# Fitting a nanobody to an acidic, aromatic surface

How does a protein grip a surface where aromatic rings sit among glutamates? The rings offer nonpolar area to cover, but the carboxylates beside them are costly to take out of water, and any exposed backbone needs hydrogen-bond partners. This is the problem posed by our target, a DUF1617 family protein from Bacillaceae, or possibly one domain of it. All structures and effects described here come from computation, and none has been measured in an experiment.

Target sequence: MKIAIENGKLVGCISVLEKLQIKGLKSIHRTRLANILIENLKRVSKEEEQLKKDHSKKDEKGEAIVIDGKYDVEDMDALKEDMDKFLKETVVIEGGDSPVFLKSVKQSLEESEVEWVGKESYDYAYLYEAFENSENPKEENK

Starting nanobody (VHH): QVQLQESGGGLVQAGGSLRLSCAASGNTFSFNLLGWYRQAPGKEREFVAAILRGGTKLYADSVKGRFTISRDNAKNTVYLQMNSLKPEDTAVYYCASFRRKYWGQGTQVTVSS

Predicted starting complex, target first:
Amino acid sequence: MKIAIENGKLVGCISVLEKLQIKGLKSIHRTRLANILIENLKRVSKEEEQLKKDHSKKDEKGEAIVIDGKYDVEDMDALKEDMDKFLKETVVIEGGDSPVFLKSVKQSLEESEVEWVGKESYDYAYLYEAFENSENPKEENK
Amino acid sequence: QVQLQESGGGLVQAGGSLRLSCAASGNTFSFNLLGWYRQAPGKEREFVAAILRGGTKLYADSVKGRFTISRDNAKNTVYLQMNSLKPEDTAVYYCASFRRKYWGQGTQVTVSS
Repeated sequence: MKIAIENGKLVGCISVLEKLQIKGLKSIHRTRLANILIENLKRVSKEEEQLKKDHSKKDEKGEAIVIDGKYDVEDMDALKEDMDKFLKETVVIEGGDSPVFLKSVKQSLEESEVEWVGKESYDYAYLYEAFENSENPKEENK
Repeated sequence: QVQLQESGGGLVQAGGSLRLSCAASGNTFSFNLLGWYRQAPGKEREFVAAILRGGTKLYADSVKGRFTISRDNAKNTVYLQMNSLKPEDTAVYYCASFRRKYWGQGTQVTVSS
């Protein structure tokens, strides 16, 4: 089993995982997945920073210019285009030699008694569908 | 093949209640996450509530505390109990399978002031 999560969805998925009210081995498995996503979020944050720097005007030393705590972006539309593409790229999480923890997390999502509301409902649905797509790929809505 | 059939819509005064039903038939794995959307005239469809086979419930902010979703897995039927109805709840309510985006025909709910 492997799941794909868009870079732009990592925060929402982590939030859903942290709200699961579970104990014992199920909690260890949930925490394992959450930690993998957190490490990917750290990488994503660094790469976003680099995209902003790459699109910024440079000073005499070749360093990105910062005005009022913000990068001085040369072409905002070009940055937006790159950023939108980047945030749509996916992180692939594989169970490796122990696919049991991903199945355990999916089961915990299905059995959760948490009532998800508003934005949390969308984040929950996104994460759940990532697991469903892993197990049941290529079913058309027709 | 999946079919979703809504029932229970109607005209009700503000503050009143209605109970919608959605009977699902066909491939059962498509029914793991079932729920309700609604569409008012001139607006886009919006999420209302959803429920997994295992009982996990999802709600829109606008209906939390007023609407209750439930499910009878033996009958493959999802219910939406709508209490404290407001004119802004007036819409066509659609039963939907989230994963496959299957839609029913819709049932009209009209809330008069």

Residues are numbered sequentially along each chain, not by an antibody scheme.

At the outset, the binder's CDR2 pairs with the backbone of a target loop at W116 and G118, and lies against the target's E110, Y124 and Y128. From CDR1, N32 hydrogen bonds to E110 and Y128. In the framework, F47 rests on the target's S121 and Y122, while K64 forms a salt bridge with its E115. Each variant is compared with the working design, the best one found up to that point.

## The CDR2 backbone and turn

The binder's Y59 hydrogen bonds through its backbone to the target's W116, G118 and S121. With the main chain making these bonds, what does Y59R do? Predicted affinity decreases, and the variant cannot be placed reliably on the target. Perhaps the tyrosine ring helps hold this stretch in the shape that pairing requires.

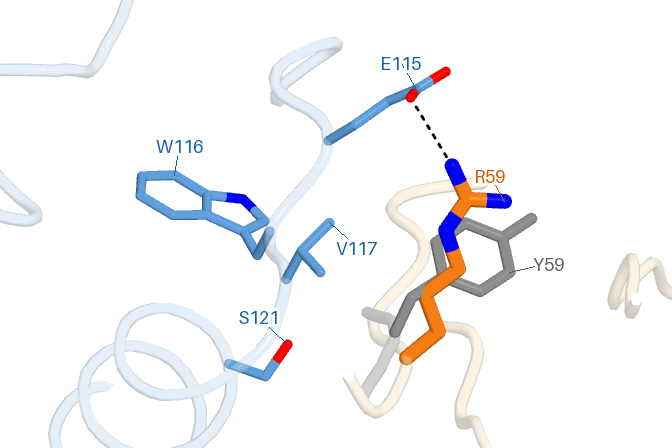
The Y59R edit beside target residues E115, W116, V117 and S121, with the old side chain in gray, the new one in orange and the target in blue. Here and below, any dashes link polar atoms that lie close in one sampled model; the discussion ignores those that don't recur across predictions.

G54 in CDR2 only grazes the target's E110. What happens when G54D gives it a side chain? Predicted affinity decreases sharply, leaving no trustworthy binding geometry. The likely cause is repulsion, since the new carboxylate would sit near both E110 and E111.

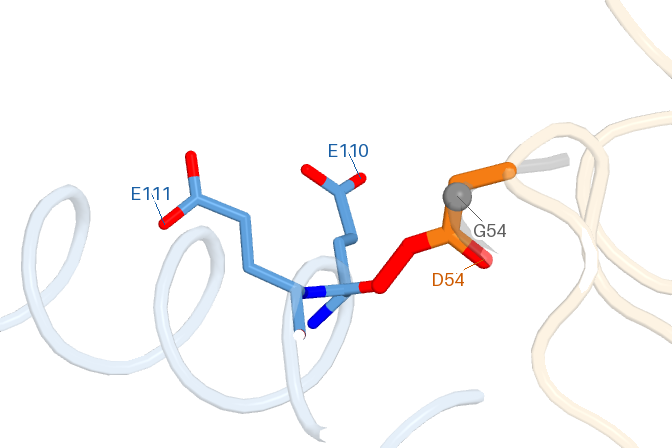
The G54D edit with target residues E110 and E111.

## CDR1, CDR3 and their neighbors

In CDR3, R99 lightly brushes the target's E129, N133 and P137. How does R99Y fare? There is a large decrease in predicted affinity, and the model finds no convincing complex. Even a loosely held arginine may matter when its positive charge faces an acidic helix.

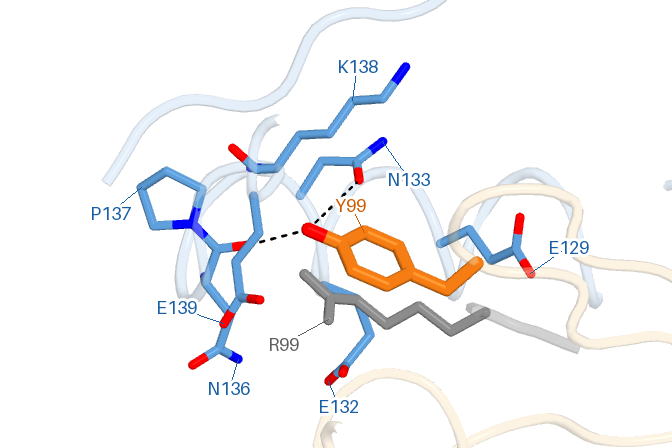
The R99Y edit near target residues E129, E132, N133 and E139.

L33 in CDR1 has no consistent contact with the target. Does L33Y make a difference? It increases predicted affinity, and this variant becomes the working design. The tyrosine just reaches the target's Y128, while the binder loses N32's hydrogen bond to Y128 and F47's contact with Y122. These changes do not readily explain the gain.

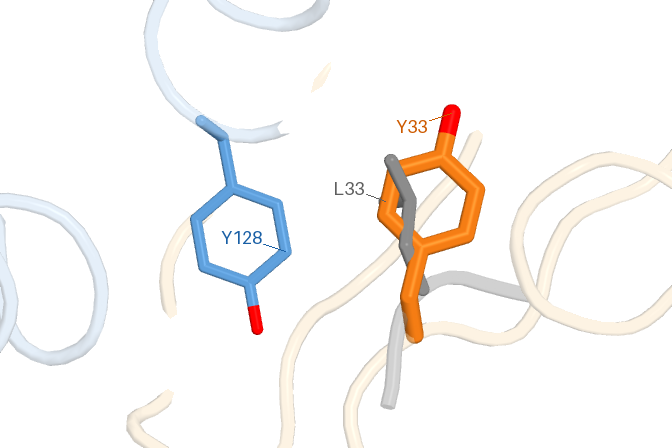
The L33Y edit with the target's Y128.

In this working design, Y59 leans on the target's E115 besides making its backbone bonds. In CDR3, F98 lies across Y128, E129 and E132, and K101 skims E139. What comes of combining Y59W, F98Y and K101L? Predicted affinity decreases steeply, with no dependable placement of the binder. Larger aromatics could crowd the interface, and a positive charge is gone, but the three edits cannot be separated.

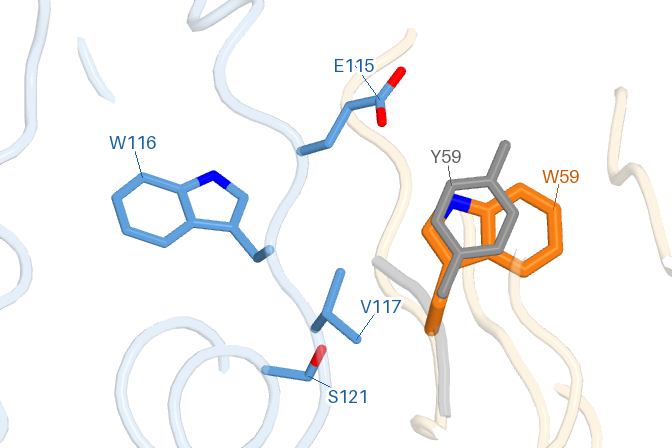
The Y59W edit beside target residues E115, W116, V117 and S121.

T56 in CDR2 hydrogen bonds to the backbone of the target's L109, E110 and S112 and touches Y124. R99 now forms a salt bridge with E129, hydrogen bonds to N133 and the N136 backbone, and rests against K138. What do T56Q and R99E do together? The result is a large decrease in predicted affinity and an unresolved binding mode. Glutamine may be too long for threonine's niche, and glutamate would face E129 with a like charge. Either could be responsible.

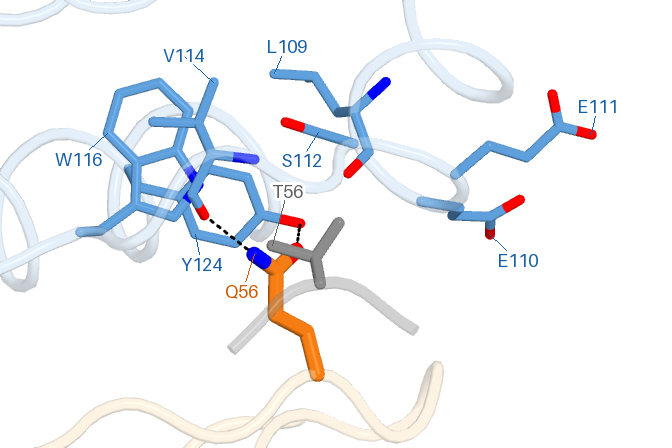
The T56Q edit among target residues L109, E110, S112, W116 and Y124.

## CDR2 against E110 and Y124

The binder's L52 sits against the target's E110, Y124 and Y128, and K57 pairs backbone to backbone with W116. How does the interface respond to L52P with K57H? Predicted affinity decreases. Histidine preserves the pairing, and proline keeps both tyrosines but no longer reaches E110. Elsewhere, N32 gains a backbone hydrogen bond to Y128 and R99 leaves K138. Reduced coverage and a lost positive charge are both plausible costs.

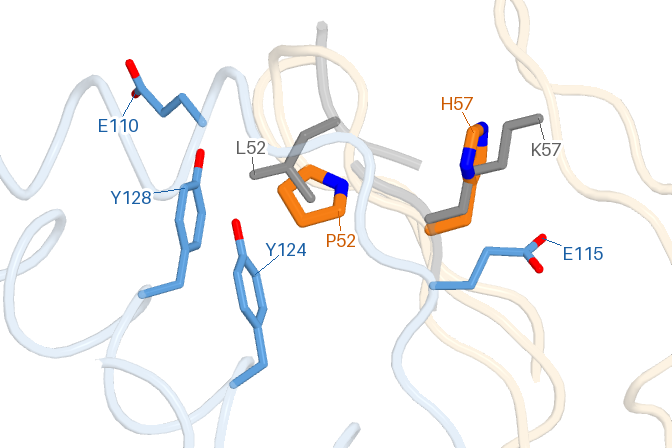
The L52P and K57H edits with target residues E110, E115, Y124 and Y128.

Recall that the binder's T56 bonds to target backbone and touches Y124, Y59 pairs with the W116 loop, and F98 covers Y128, E129 and E132. What if we make T56S, Y59L and F98P? This combination decreases predicted affinity. Serine keeps threonine's hydrogen bonds, leucine keeps the contacts of Y59, and N32 regains its bond to Y128. However, serine lets go of Y124 and proline makes no lasting contact, so lost packing is a reasonable explanation.

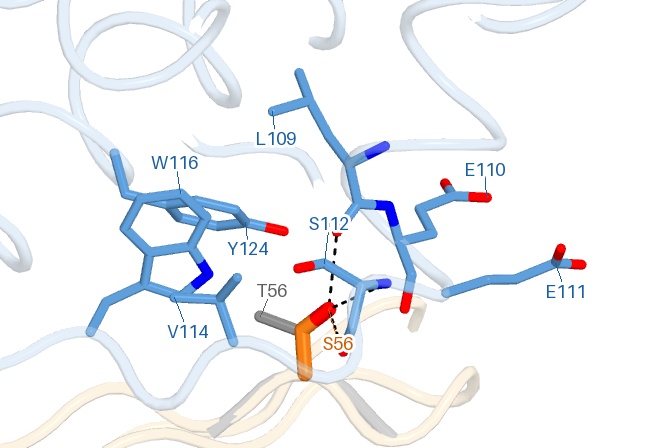
The T56S edit among target residues L109, E110, S112, W116 and Y124.

F29 in CDR1 rests on the target's N136, while G54 has only glancing contact with E110 and E111. Where do F29S and G54K take us? Predicted affinity increases, and both edits are carried forward. Serine gives up the N136 contact, but lysine lies along E110 and forms salt bridges with E110 and E111. The binder's D61 also settles against G118. Charge complementarity would fit both this result and that of G54D, although F29S may contribute.

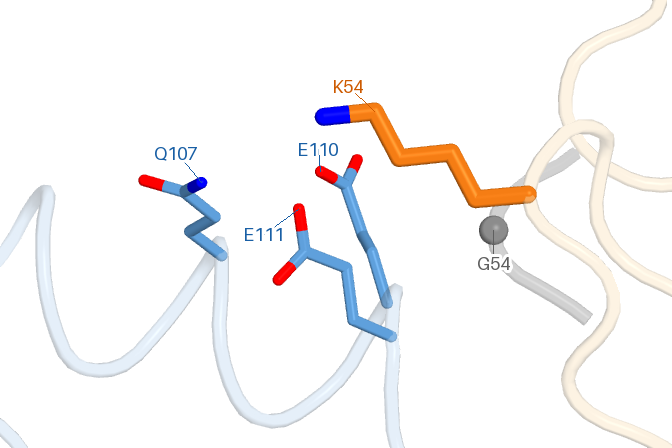
The G54K edit with target residues Q107, E110 and E111.

L52 still contacts the target's E110, Y124 and Y128, and T56 still offers its hydroxyl to the target backbone. What is the effect of L52I with T56V? Together they increase predicted affinity and join the working design. Valine, similar to threonine in shape, loses the hydrogen bonds but fits against E110 and Y124. Isoleucine keeps E110 and Y128. N32 gains a hydrogen bond to E132, while K54 loses its bridge to E111 and F98 leaves Y128. A compact nonpolar fit may be worth more here than the hydroxyl, though neither edit is tested alone.

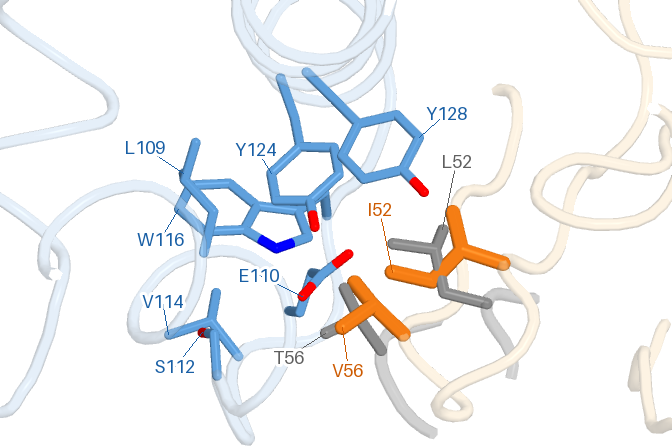
The T56V and L52I edits with target residues E110, W116, Y124 and Y128.

## CDR3 and the target's helix face

The binder's K101 is only just within reach of the target's E139. Does K101S change anything? Predicted affinity is essentially unchanged, so the working design keeps its lysine. Serine makes no regular contact, and the binder's N27 picks up a hydrogen bond to E139. A charge this peripheral seems to contribute little.

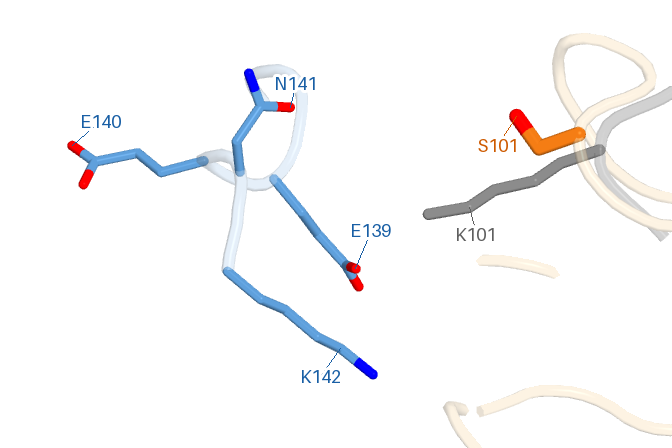
The K101S edit near target residues E139, E140, N141 and K142.

L34 in CDR1 stays clear of the target, L58 in CDR2 contacts its W116, S121 and Y124, and F98 lies on E129 and E132. What follows from L34M, L58M and F98K? An increase in predicted affinity brings all three into the working design. M34 also stays clear, M58 extends the contact to A125, and K98 forms a salt bridge with E139. N32 now both bonds to and rests on Y128, and R99 lies closer along E129. Against that, Y33 leaves Y128, D61 leaves G118, and K54 loses its bridge to E110. The flexible methionine and the new charge pair are plausible contributors.

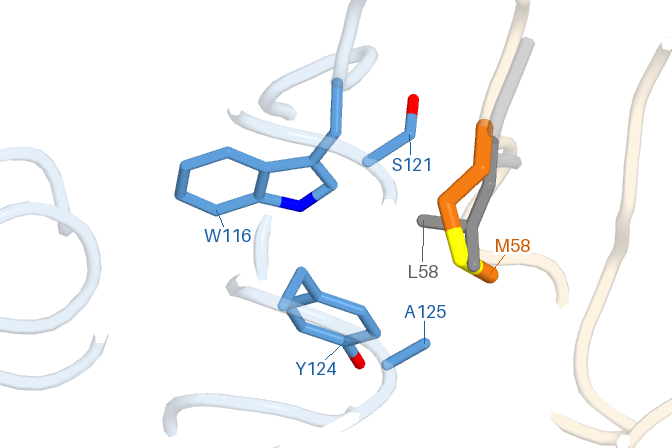
The L58M edit with target residues W116, S121, Y124 and A125.

Now I52 touches the target's E110 and Y128, M58 spans W116 to A125, and K98 pairs with E139. What about I52L, M58L and K98D? Predicted affinity decreases. The leucines keep the previous contacts, with L52 adding Y124, but aspartate only grazes K138. The salt bridges to E139 and from R99 to E129 both disappear. N32 and F47 lose some packing, while Y33 gains E129 and D61 regains G118. The charge reversal is the leading suspect, though it is not isolated.

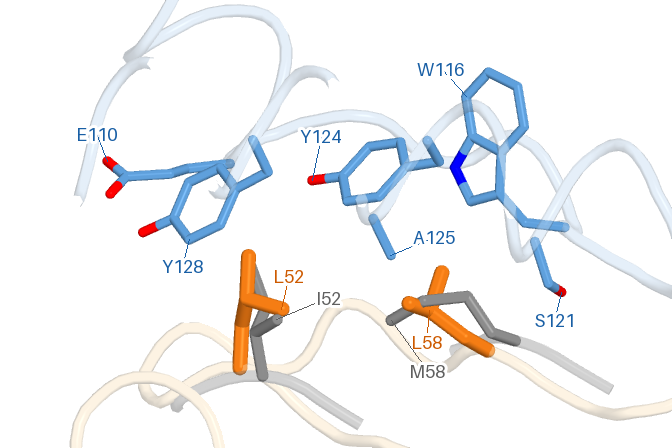
The M58L and I52L edits with target residues E110, W116, Y124, A125 and Y128.

In the working design, Y33 brushes the target's A125, I52 covers E110 and Y128, and R99 bridges to E129. How do Y33N, I52P and R99L turn out? They greatly decrease predicted affinity, and no credible arrangement of the complex emerges. Losing the arginine's charge would echo R99Y and R99E, but the smaller side chains at 33 and 52 could also matter.

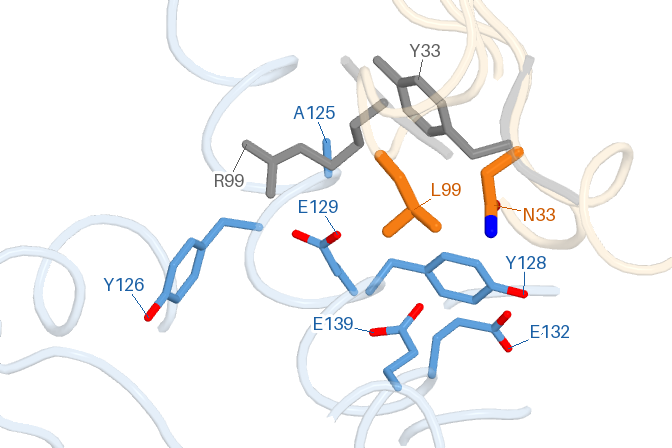
The R99L and Y33N edits, with the variant laid onto the earlier design's pose, near target residues A125, Y128, E129 and E132.

## CDR2 side chains at 54 and 58

K54 lies against the target's E110, now without a salt bridge. What does returning to glycine with K54G do? Predicted affinity decreases. Glycine scarcely reaches E110, and N32 loses hold of Y128, although N32 gains packing against E132 and I52 against Y124. This single edit shows that the lysine counts in the model, probably through both its long chain and its attraction to the nearby acids.

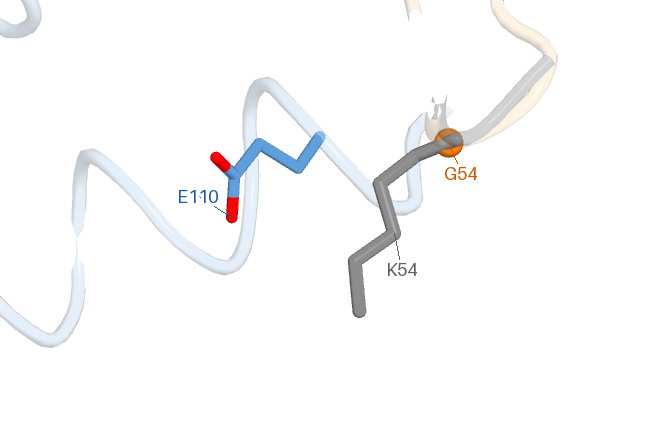
The K54G edit with the target's E110.

M58 contacts the target's W116, S121, Y124 and A125, and K98 pairs with E139. What happens with M58Q and K98P? The pair decreases predicted affinity. Glutamine misses A125 and proline makes no stable contact, even as R99 adds interactions with E132 and N133. A polar amide may suit this largely nonpolar patch poorly, and the lost salt bridge may add to the cost.

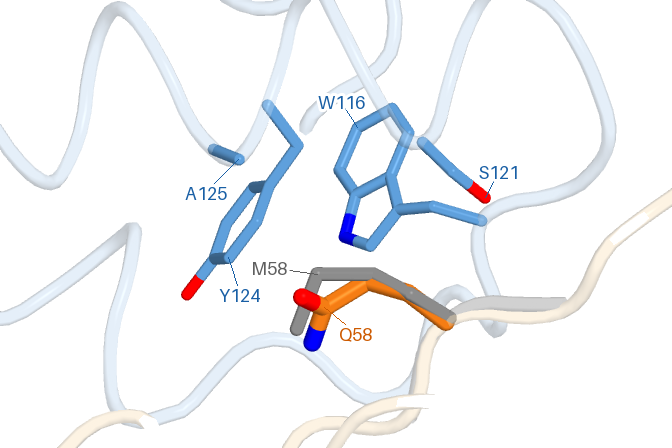
The M58Q edit with target residues W116, S121, Y124 and A125.

Both Y33, lightly, and M58 touch the target's A125. What results from Y33W with M58V? Predicted affinity decreases substantially, and the binder shifts on the target. Tryptophan spreads over Y124, A125, Y128 and E129, while valine keeps only W116 and S121. N32 loses its packing against Y128, and F47 against S121. The large ring may push the binder out of position, or valine may be too short to anchor it.

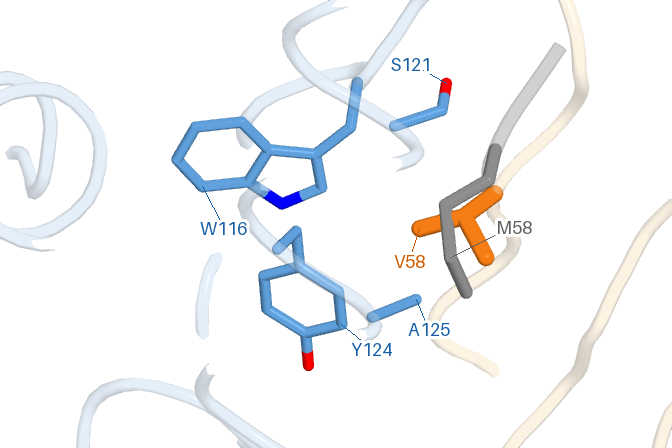
The M58V edit with target residues W116, S121, Y124 and A125.

## The assembled interface

The best design overall carries F29S, L33Y, L34M, L52I, G54K, T56V, L58M and F98K. Its predicted affinity is far higher than that of the starting nanobody, and its interface is modelled with confidence.

Final sequence: QVQLQESGGGLVQAGGSLRLSCAASGNTSSFNYMGWYRQAPGKEREFVAAIIRKGVKMYADSVKGRFTISRDNAKNTVYLQMNSLKPEDTAVYYCASKRRKYWGQGTQVTVSS

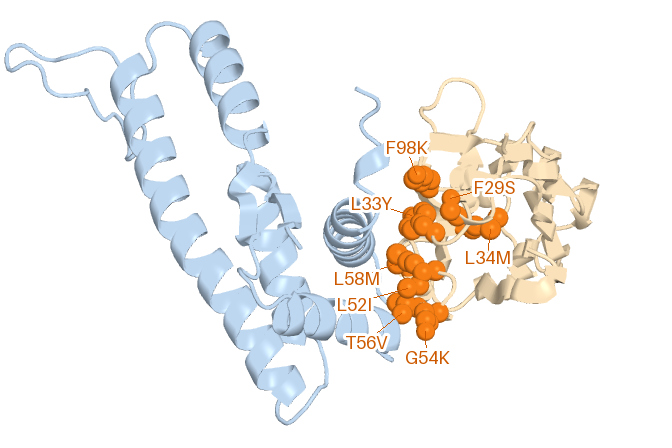
The whole final complex, with the target in pale blue, the binder in pale orange and the side chains that differ from the start as orange spheres.

So what does this target want from a binder? The predictions favor a CDR2 whose backbone at 57 and 59 pairs with the target's W116 and G118, with tyrosine retained at 59. Around it they favor aliphatic side chains: I52 against E110 and Y128, a compact V56 against E110 and Y124, and a flexible M58 reaching from W116 to A125. These three arrived alongside other edits, so their individual contributions are uncertain. N32 hydrogen bonds to Y128 and E132, and the framework's F47 and K64 cover S121, Y122 and V117. Tyrosine is preferred to leucine at 33, for reasons the contacts leave unclear.

The predictions also favor positive side chains facing the target's glutamates: K54 by E110, R99 by E129 and, with less direct evidence, K98 by E139. The charge at 101 appears dispensable. They argue against an acid at 54 and against replacing R99. More tentatively, since these edits came in groups, they argue against an acid at 98, proline at 52 or 98, a long side chain at 56, a short or polar one at 58, and tryptophan at 33.